Q: The target is a DUF7344 domain-containing protein from Halostella.

Target sequence: MSTEDRLVGDDGRPLRRGPDDRPPVALSRDVVFELLSCRRRRLALYHLVDAESPVDFDDLVSRIVDWETGSLAPPRDHERTVSTALHHRHLPRLAEAGVVRYDADAGEIHYRPSPRLEESLADQRDDDLP

Starting binder: SFYYDFKNQEEIYEFFSALEEKLKSADKLEKLELLEEADELLEEAVDKGDFEKLSIYQNMDKLYRKFINQ

Predicted structure:
Amino acid sequence: MSTEDRLVGDDGRPLRRGPDDRPPVALSRDVVFELLSCRRRRLALYHLVDAESPVDFDDLVSRIVDWETGSLAPPRDHERTVSTALHHRHLPRLAEAGVVRYDADAGEIHYRPSPRLEESLADQRDDDLP
Amino acid sequence: SFYYDFKNQEEIYEFFSALEEKLKSADKLEKLELLEEADELLEEAVDKGDFEKLSIYQNMDKLYRKFINQ
């Protein structure tokens, strides 16, 4: 997010930036509300904000399982349930909005900060997490 | 687990009433799973129909606050 645009060379042309240097994603209020309407998707976002990018898919699954079950022993199929929901639904929705780039083959999630999303997410964090 | 094919807003209200009744008797992990299933079902409905998105999201937030985040 602190990607500085000292990015014009002596000839006035923009210097090339890599994908991780992109400007923050500007999301409308409606898109932010939609993305934050589901608790499991908020939990995914908390980890994406906390961790260094790229985020490992299996680490994300484990974190969400831990947050959802707390001190309870998770059911045996809970990890598969979370994994399936992330892969099939939540990561695709985040990618569609431009918040992540999900590399399913590598098991990597490349998070792209959005100030409006992060502000709204932070407001809900104390309610969602211990 | 249920599938609802919502035809109108009244069915959304009925769904929320039924969901709230189930939540009252569920333990914590069951509440989480019920709410995740509801999120998925309602998100599909919003994608496919002309339902009031904000009302749906506000009702889900209310249930999370009442049954999980309290």

A: All structures and binding outcomes here are predicted by a model, not measured in an experiment.

Q: What happens when the binder's Glu43 goes to Ile, Leu54 to His and Tyr64 to Phe?

A: The calculation strongly disfavors this mutant and finds no reliable pose. Glu43, on helix 2, had salt bridges to target Arg41, Arg89 and Arg93, which isoleucine cannot form. On helix 3, Leu54 lay against target Phe33 and Tyr64 against target Arg39, so those swaps may also contribute.

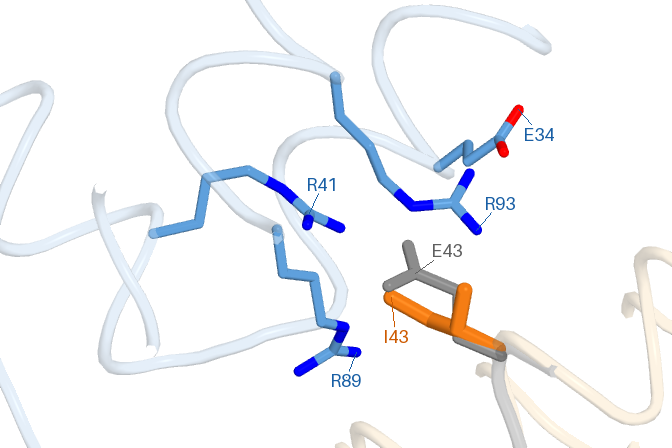
Glu43 to Ile near target Arg41, Arg89 and Arg93, overlaid on the earlier pose, with the old side chain gray, the new orange and target residues blue. Here and below, any dashes link polar atoms that lie close in one sampled model; the text follows the consensus of the predictions, so the two can differ.

Q: What about Leu32 to Asn, Asp39 to Asn and Arg65 to Gln?

A: Binding is predicted to weaken sharply, leaving the placement uncertain. Leu32 and Asp39, on helix 2, touched target Glu68 and Cys38 respectively, while helix 3's Arg65 paired with target Asp127. Neutral glutamine cannot keep that salt bridge.

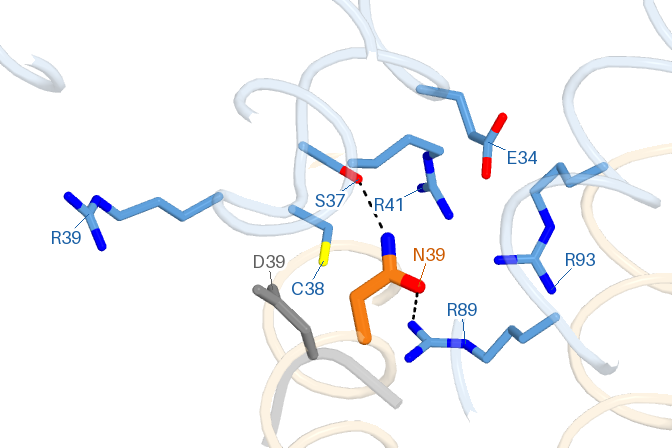
Asp39 to Asn near target Ser37, Cys38 and Arg89.

Q: And Glu36 to Lys, Glu40 to Met and Asp47 to Ile, all on helix 2?

A: By the model, this mutant is far less likely to bind, with no dependable pose. These acids met target Arg40, Arg89 and Arg93, respectively. Removing them and adding lysine probably suits this positive surface poorly.

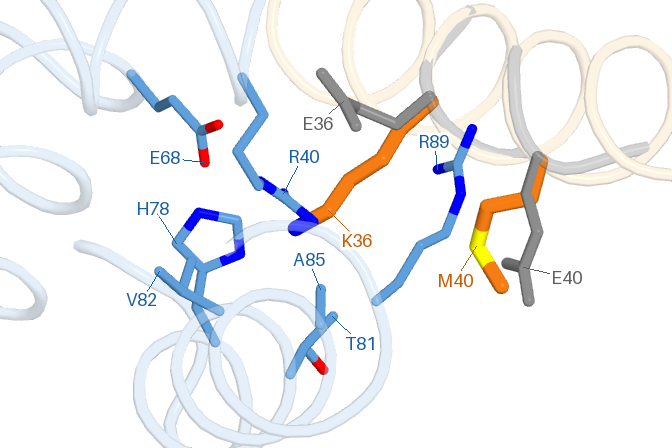
Glu36 to Lys and Glu40 to Met near target Arg40 and Arg89, overlaid on the earlier pose.

Q: How do Glu33 to Gln, Glu36 to Asp and Ile68 to Thr fare?

A: They are heavily disfavored by the calculation, and no clear pose emerges. Glu33 only grazed target His78. Shortening Glu36 may disturb its hydrogen bond to target Arg40's backbone, and threonine offers less nonpolar surface where Ile68 met target Arg39.

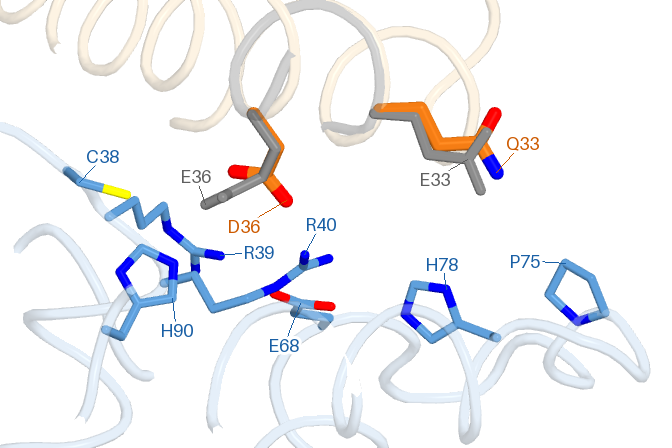
Glu36 to Asp and Glu33 to Gln near target Arg40 and His78, overlaid on the earlier pose.

Q: What follows from Glu40 to Gln, Asp47 to Tyr and Asn69 to Tyr?

A: Predicted binding weakens greatly, without a trustworthy pose. Acids facing target Arg89 and Arg93 disappear. Bulky tyrosine may also disrupt the hydrogen bonds from Asn69, in the binder's tail, to target Asp128 and the Asp127 backbone.

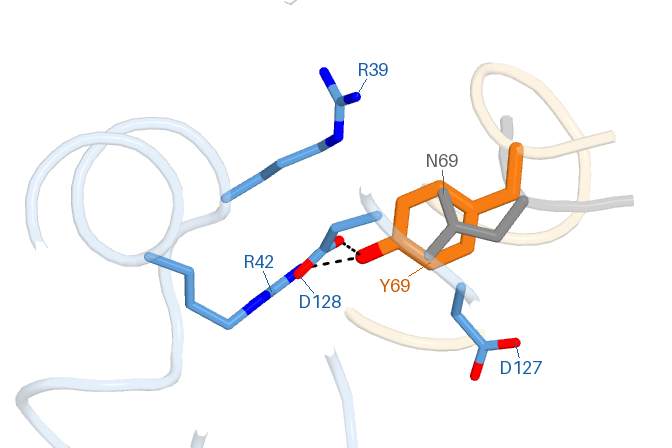
Asn69 to Tyr near target Asp127 and Asp128.

Q: Suppose Glu36 goes to Val, Asp47 to Leu and Tyr64 to Ala?

A: The model rates binding much less likely and cannot place the binder reliably. Nonpolar side chains cannot replace the salt bridges to target Arg40 and Arg93, and alanine removes the ring beside target Arg39.

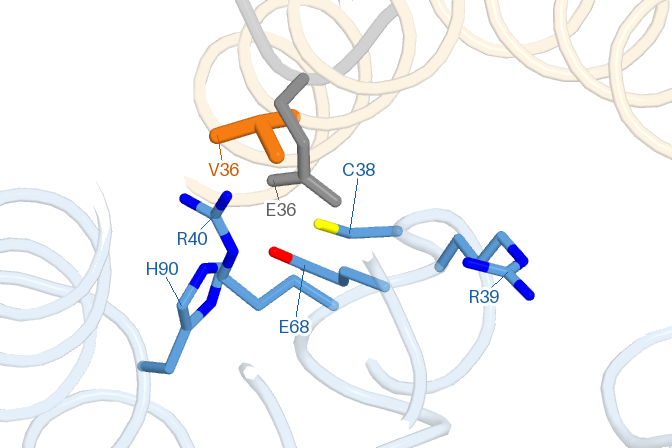
Glu36 to Val near target Arg40, overlaid on the earlier pose.

Q: What do Leu32 to Ile and Leu54 to Tyr do?

A: The calculation strongly favors this mutant, which becomes the running best. Ile32 still rests against target Glu68. Tyr54 keeps the contact with target Phe33 and adds a hydrogen bond to target Asp30, something leucine's side chain cannot do. Binder Lys53 also pairs with that aspartate, and Tyr64 hydrogen-bonds to target Arg39's backbone. These additions may explain the gain, though neither swap is tested alone.

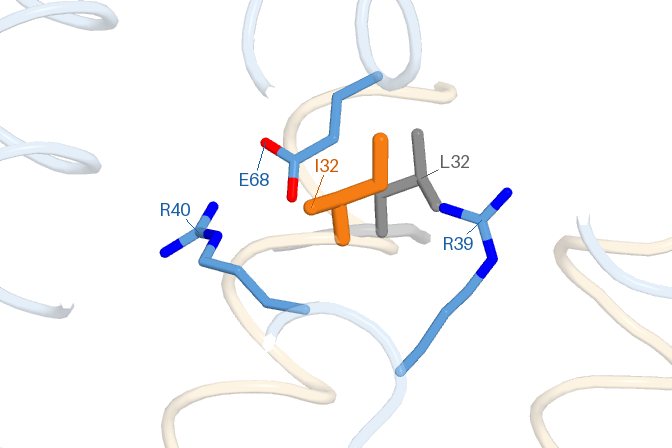
Leu32 to Ile near target Glu68.

Q: From that running best, what about Glu36 to Asp and Asp47 to Lys?

A: Binding is predicted to weaken. Asp36 preserves Glu36's current salt bridges to target Arg40 and Arg89 and its hydrogen bond to target His90. Lys47, however, loses the salt bridge to target Arg93 and only brushes target Glu96, while binder Glu43 stops packing against that arginine. The charge reversal seems the likelier cause.

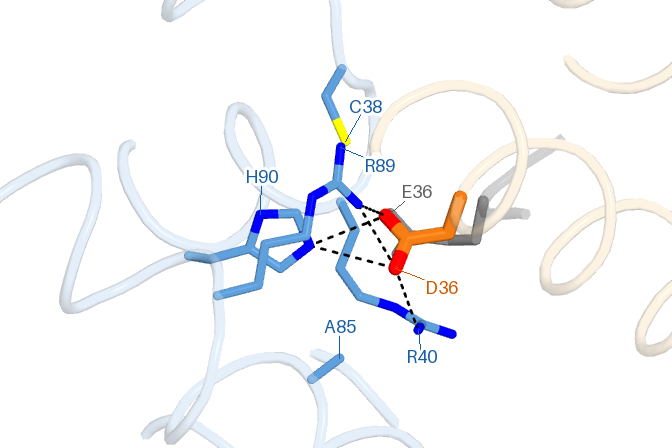
Glu36 to Asp near target Arg40, Arg89 and His90.

Q: And Glu36 to Ala with Tyr64 to Phe?

A: This pair is strongly disfavored by the calculation. Ala36 loses the polar contacts and scarcely reaches target Arg40. Phe64 stays against target Arg39 but lacks the hydroxyl for bonding to its backbone. The binder shifts, and Glu40 pairs with target Arg40 in place of Glu33, apparently without compensating.

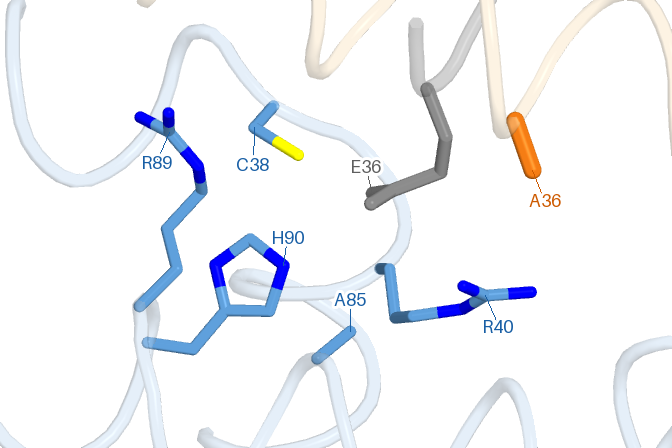
Glu36 to Ala near target Arg40, Arg89 and His90.

Q: How about Glu36 to Tyr, Asp39 to Glu and Glu40 to Ala?

A: Modelled binding becomes far weaker, and the pose is unresolved. Tyr36 and Ala40 remove acids facing target Arg40 and Arg89. Glu39 keeps its charge but is longer, with unknown effects beside target Cys38.

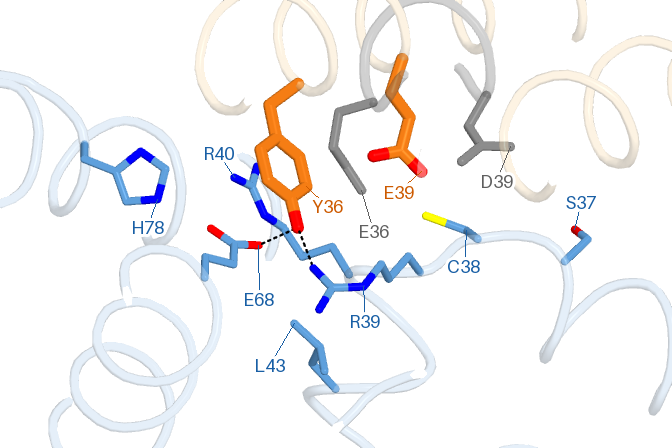
Glu36 to Tyr and Asp39 to Glu near target Cys38 and Arg40.

Q: What comes of Lys28 to Arg, Tyr57 to Trp and Tyr64 to Leu?

A: This mutant is much less likely to bind, by the model, which settles on no pose. Lys28, on helix 2, hydrogen-bonded to target Glu68's backbone, and Tyr57, on helix 3, covered target Phe33, Glu34 and Ser37. Larger replacements may fit poorly, and Leu64 cannot make tyrosine's hydrogen bond.

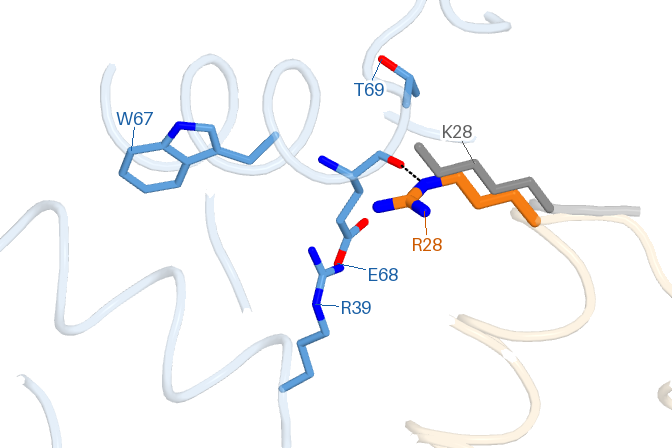
Lys28 to Arg near target Glu68.

Q: And Glu33 to Phe, Glu36 to Asp and Ile68 to Arg?

A: The calculation disfavors them by a wide margin. The binder shifts, with Phe33 trading a salt bridge to target Arg40 for packing against target Thr69, Pro75 and His78. Asp36 leaves its former partners for target Arg39 and sits near negative target Glu68. Arg68 pairs with target Asp128 but approaches positive target Arg39. These repulsions may help offset the new contacts.

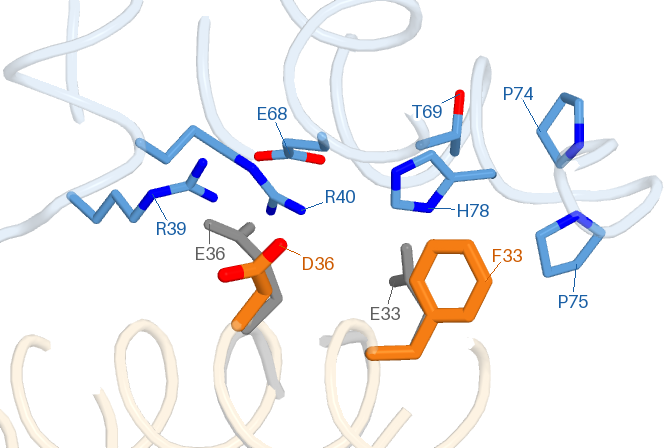
Glu36 to Asp and Glu33 to Phe near target Arg39, Pro75 and His78, with the old binder overlaid on the new pose.

Q: What if Glu36 and Glu43 both go to Lys, and Asp47 to Ala?

A: A large weakening of binding is predicted, with no credible pose. Acids that paired with target Arg40, Arg41, Arg89 and Arg93 are gone, and the lysines probably repel that cluster.

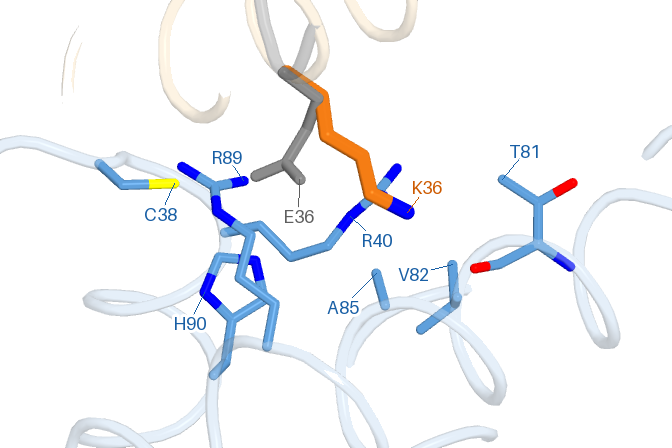
Glu36 to Lys near target Arg40 and Arg89, overlaid on the earlier pose.

Q: How does the binder take Glu36 to Gln, Tyr57 to Ile and Asn69 to Asp?

A: It is far less likely to bind, by the model, and its position is uncertain. Gln36 cannot form salt bridges, Ile57 changes the shape facing target Phe33, and Asp69 brings negative charge to where asparagine bonded with acidic target Asp128.

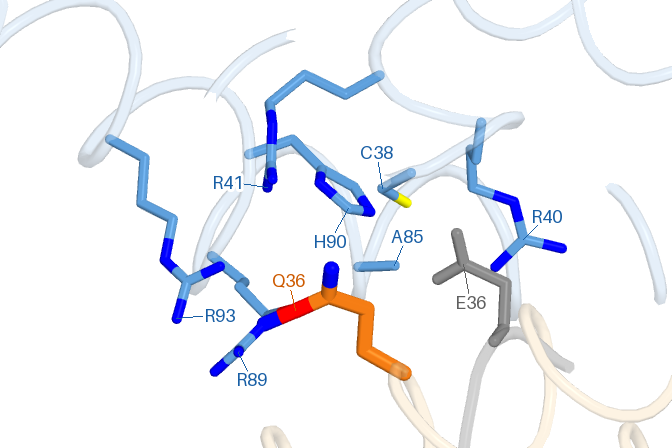
Glu36 to Gln near target Arg40, Arg89 and His90.

Q: What about Ile32 to His, Glu33 to Tyr and Glu40 to Gln?

A: The mutant is strongly disfavored by the calculation. His32 adds a hydrogen bond to target Glu68's backbone, Tyr33 bonds to target His78, and Gln40 still touches target Arg89. But position 33 loses its salt bridge to target Arg40, and binder Glu36 loses its links to target Arg89 and His90, which may matter more.

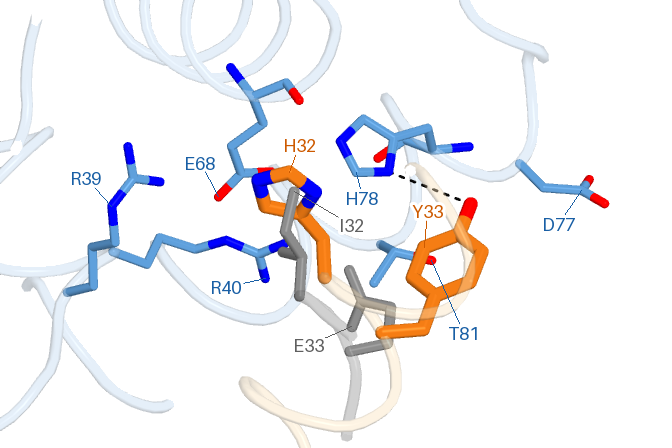
Glu33 to Tyr and Ile32 to His near target His78 and Glu68.

Q: And Asp39 to His, Tyr57 to Leu and Asp61 to Met?

A: These swaps are predicted to strengthen binding, giving a new running best. His39 keeps the contacts with target Cys38 and Arg89 and adds hydrogen bonds to target Ser37. Leu57 retains tyrosine's packing partners. On helix 3, Asp61 had no stable contact, whereas Met61 lies against target Phe33 and Ser37. Fuller coverage of this patch plausibly helps, although the swaps are not separated. Binder Lys53 pairs with target Glu34, while Tyr54 and Tyr64 lose their hydrogen bonds.

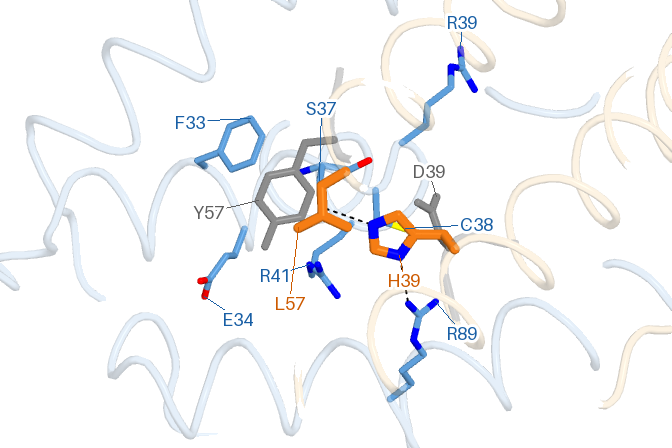
Asp39 to His and Tyr57 to Leu near target Phe33, Ser37 and Cys38.

Q: Which design is best overall?

A: The one carrying Leu32 to Ile, Asp39 to His, Leu54 to Tyr, Tyr57 to Leu and Asp61 to Met. The calculation greatly favors it over the start and models its interface confidently.

Its sequence: SFYYDFKNQEEIYEFFSALEEKLKSADKLEKIELLEEAHELLEEAVDKGDFEKYSILQNMMKLYRKFINQ

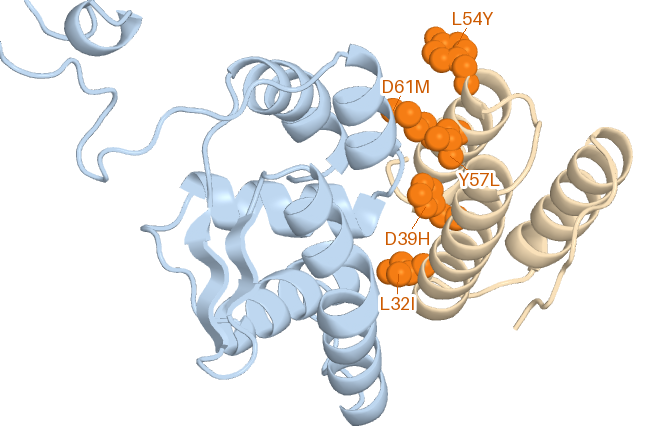
The final complex, with target pale blue, binder pale orange and side chains that differ from the start as orange spheres.

Q: What does this target want from a binder?

A: On helix 2, the predictions favor acids facing the target's arginines: Glu33 and Glu36 at Arg40, Glu40 at Arg89, Glu43 at Arg41, Arg89 and Arg93, and Asp47 at Arg93. The exception is binder position 39, where hydrogen-bonding histidine appears to suit target Ser37. Binder Leu29 and Ile32 supply nonpolar packing against target Pro75 and Glu68.

On helix 3, they favor aromatic or nonpolar side chains, Tyr54, Leu57 and Met61, around target Phe33, with Lys53 opposite target Glu34. Binder Tyr64 and Ile68 cover target Arg39, and polar Asn69 bonds to target Arg39 and Asp128.

The predictions argue against removing or reversing the acids at binder positions 36, 43 and 47, or replacing Tyr64. Every mutant doing so fares worse, though always with several swaps together, so the evidence is firmer for the overall pattern than for any single residue.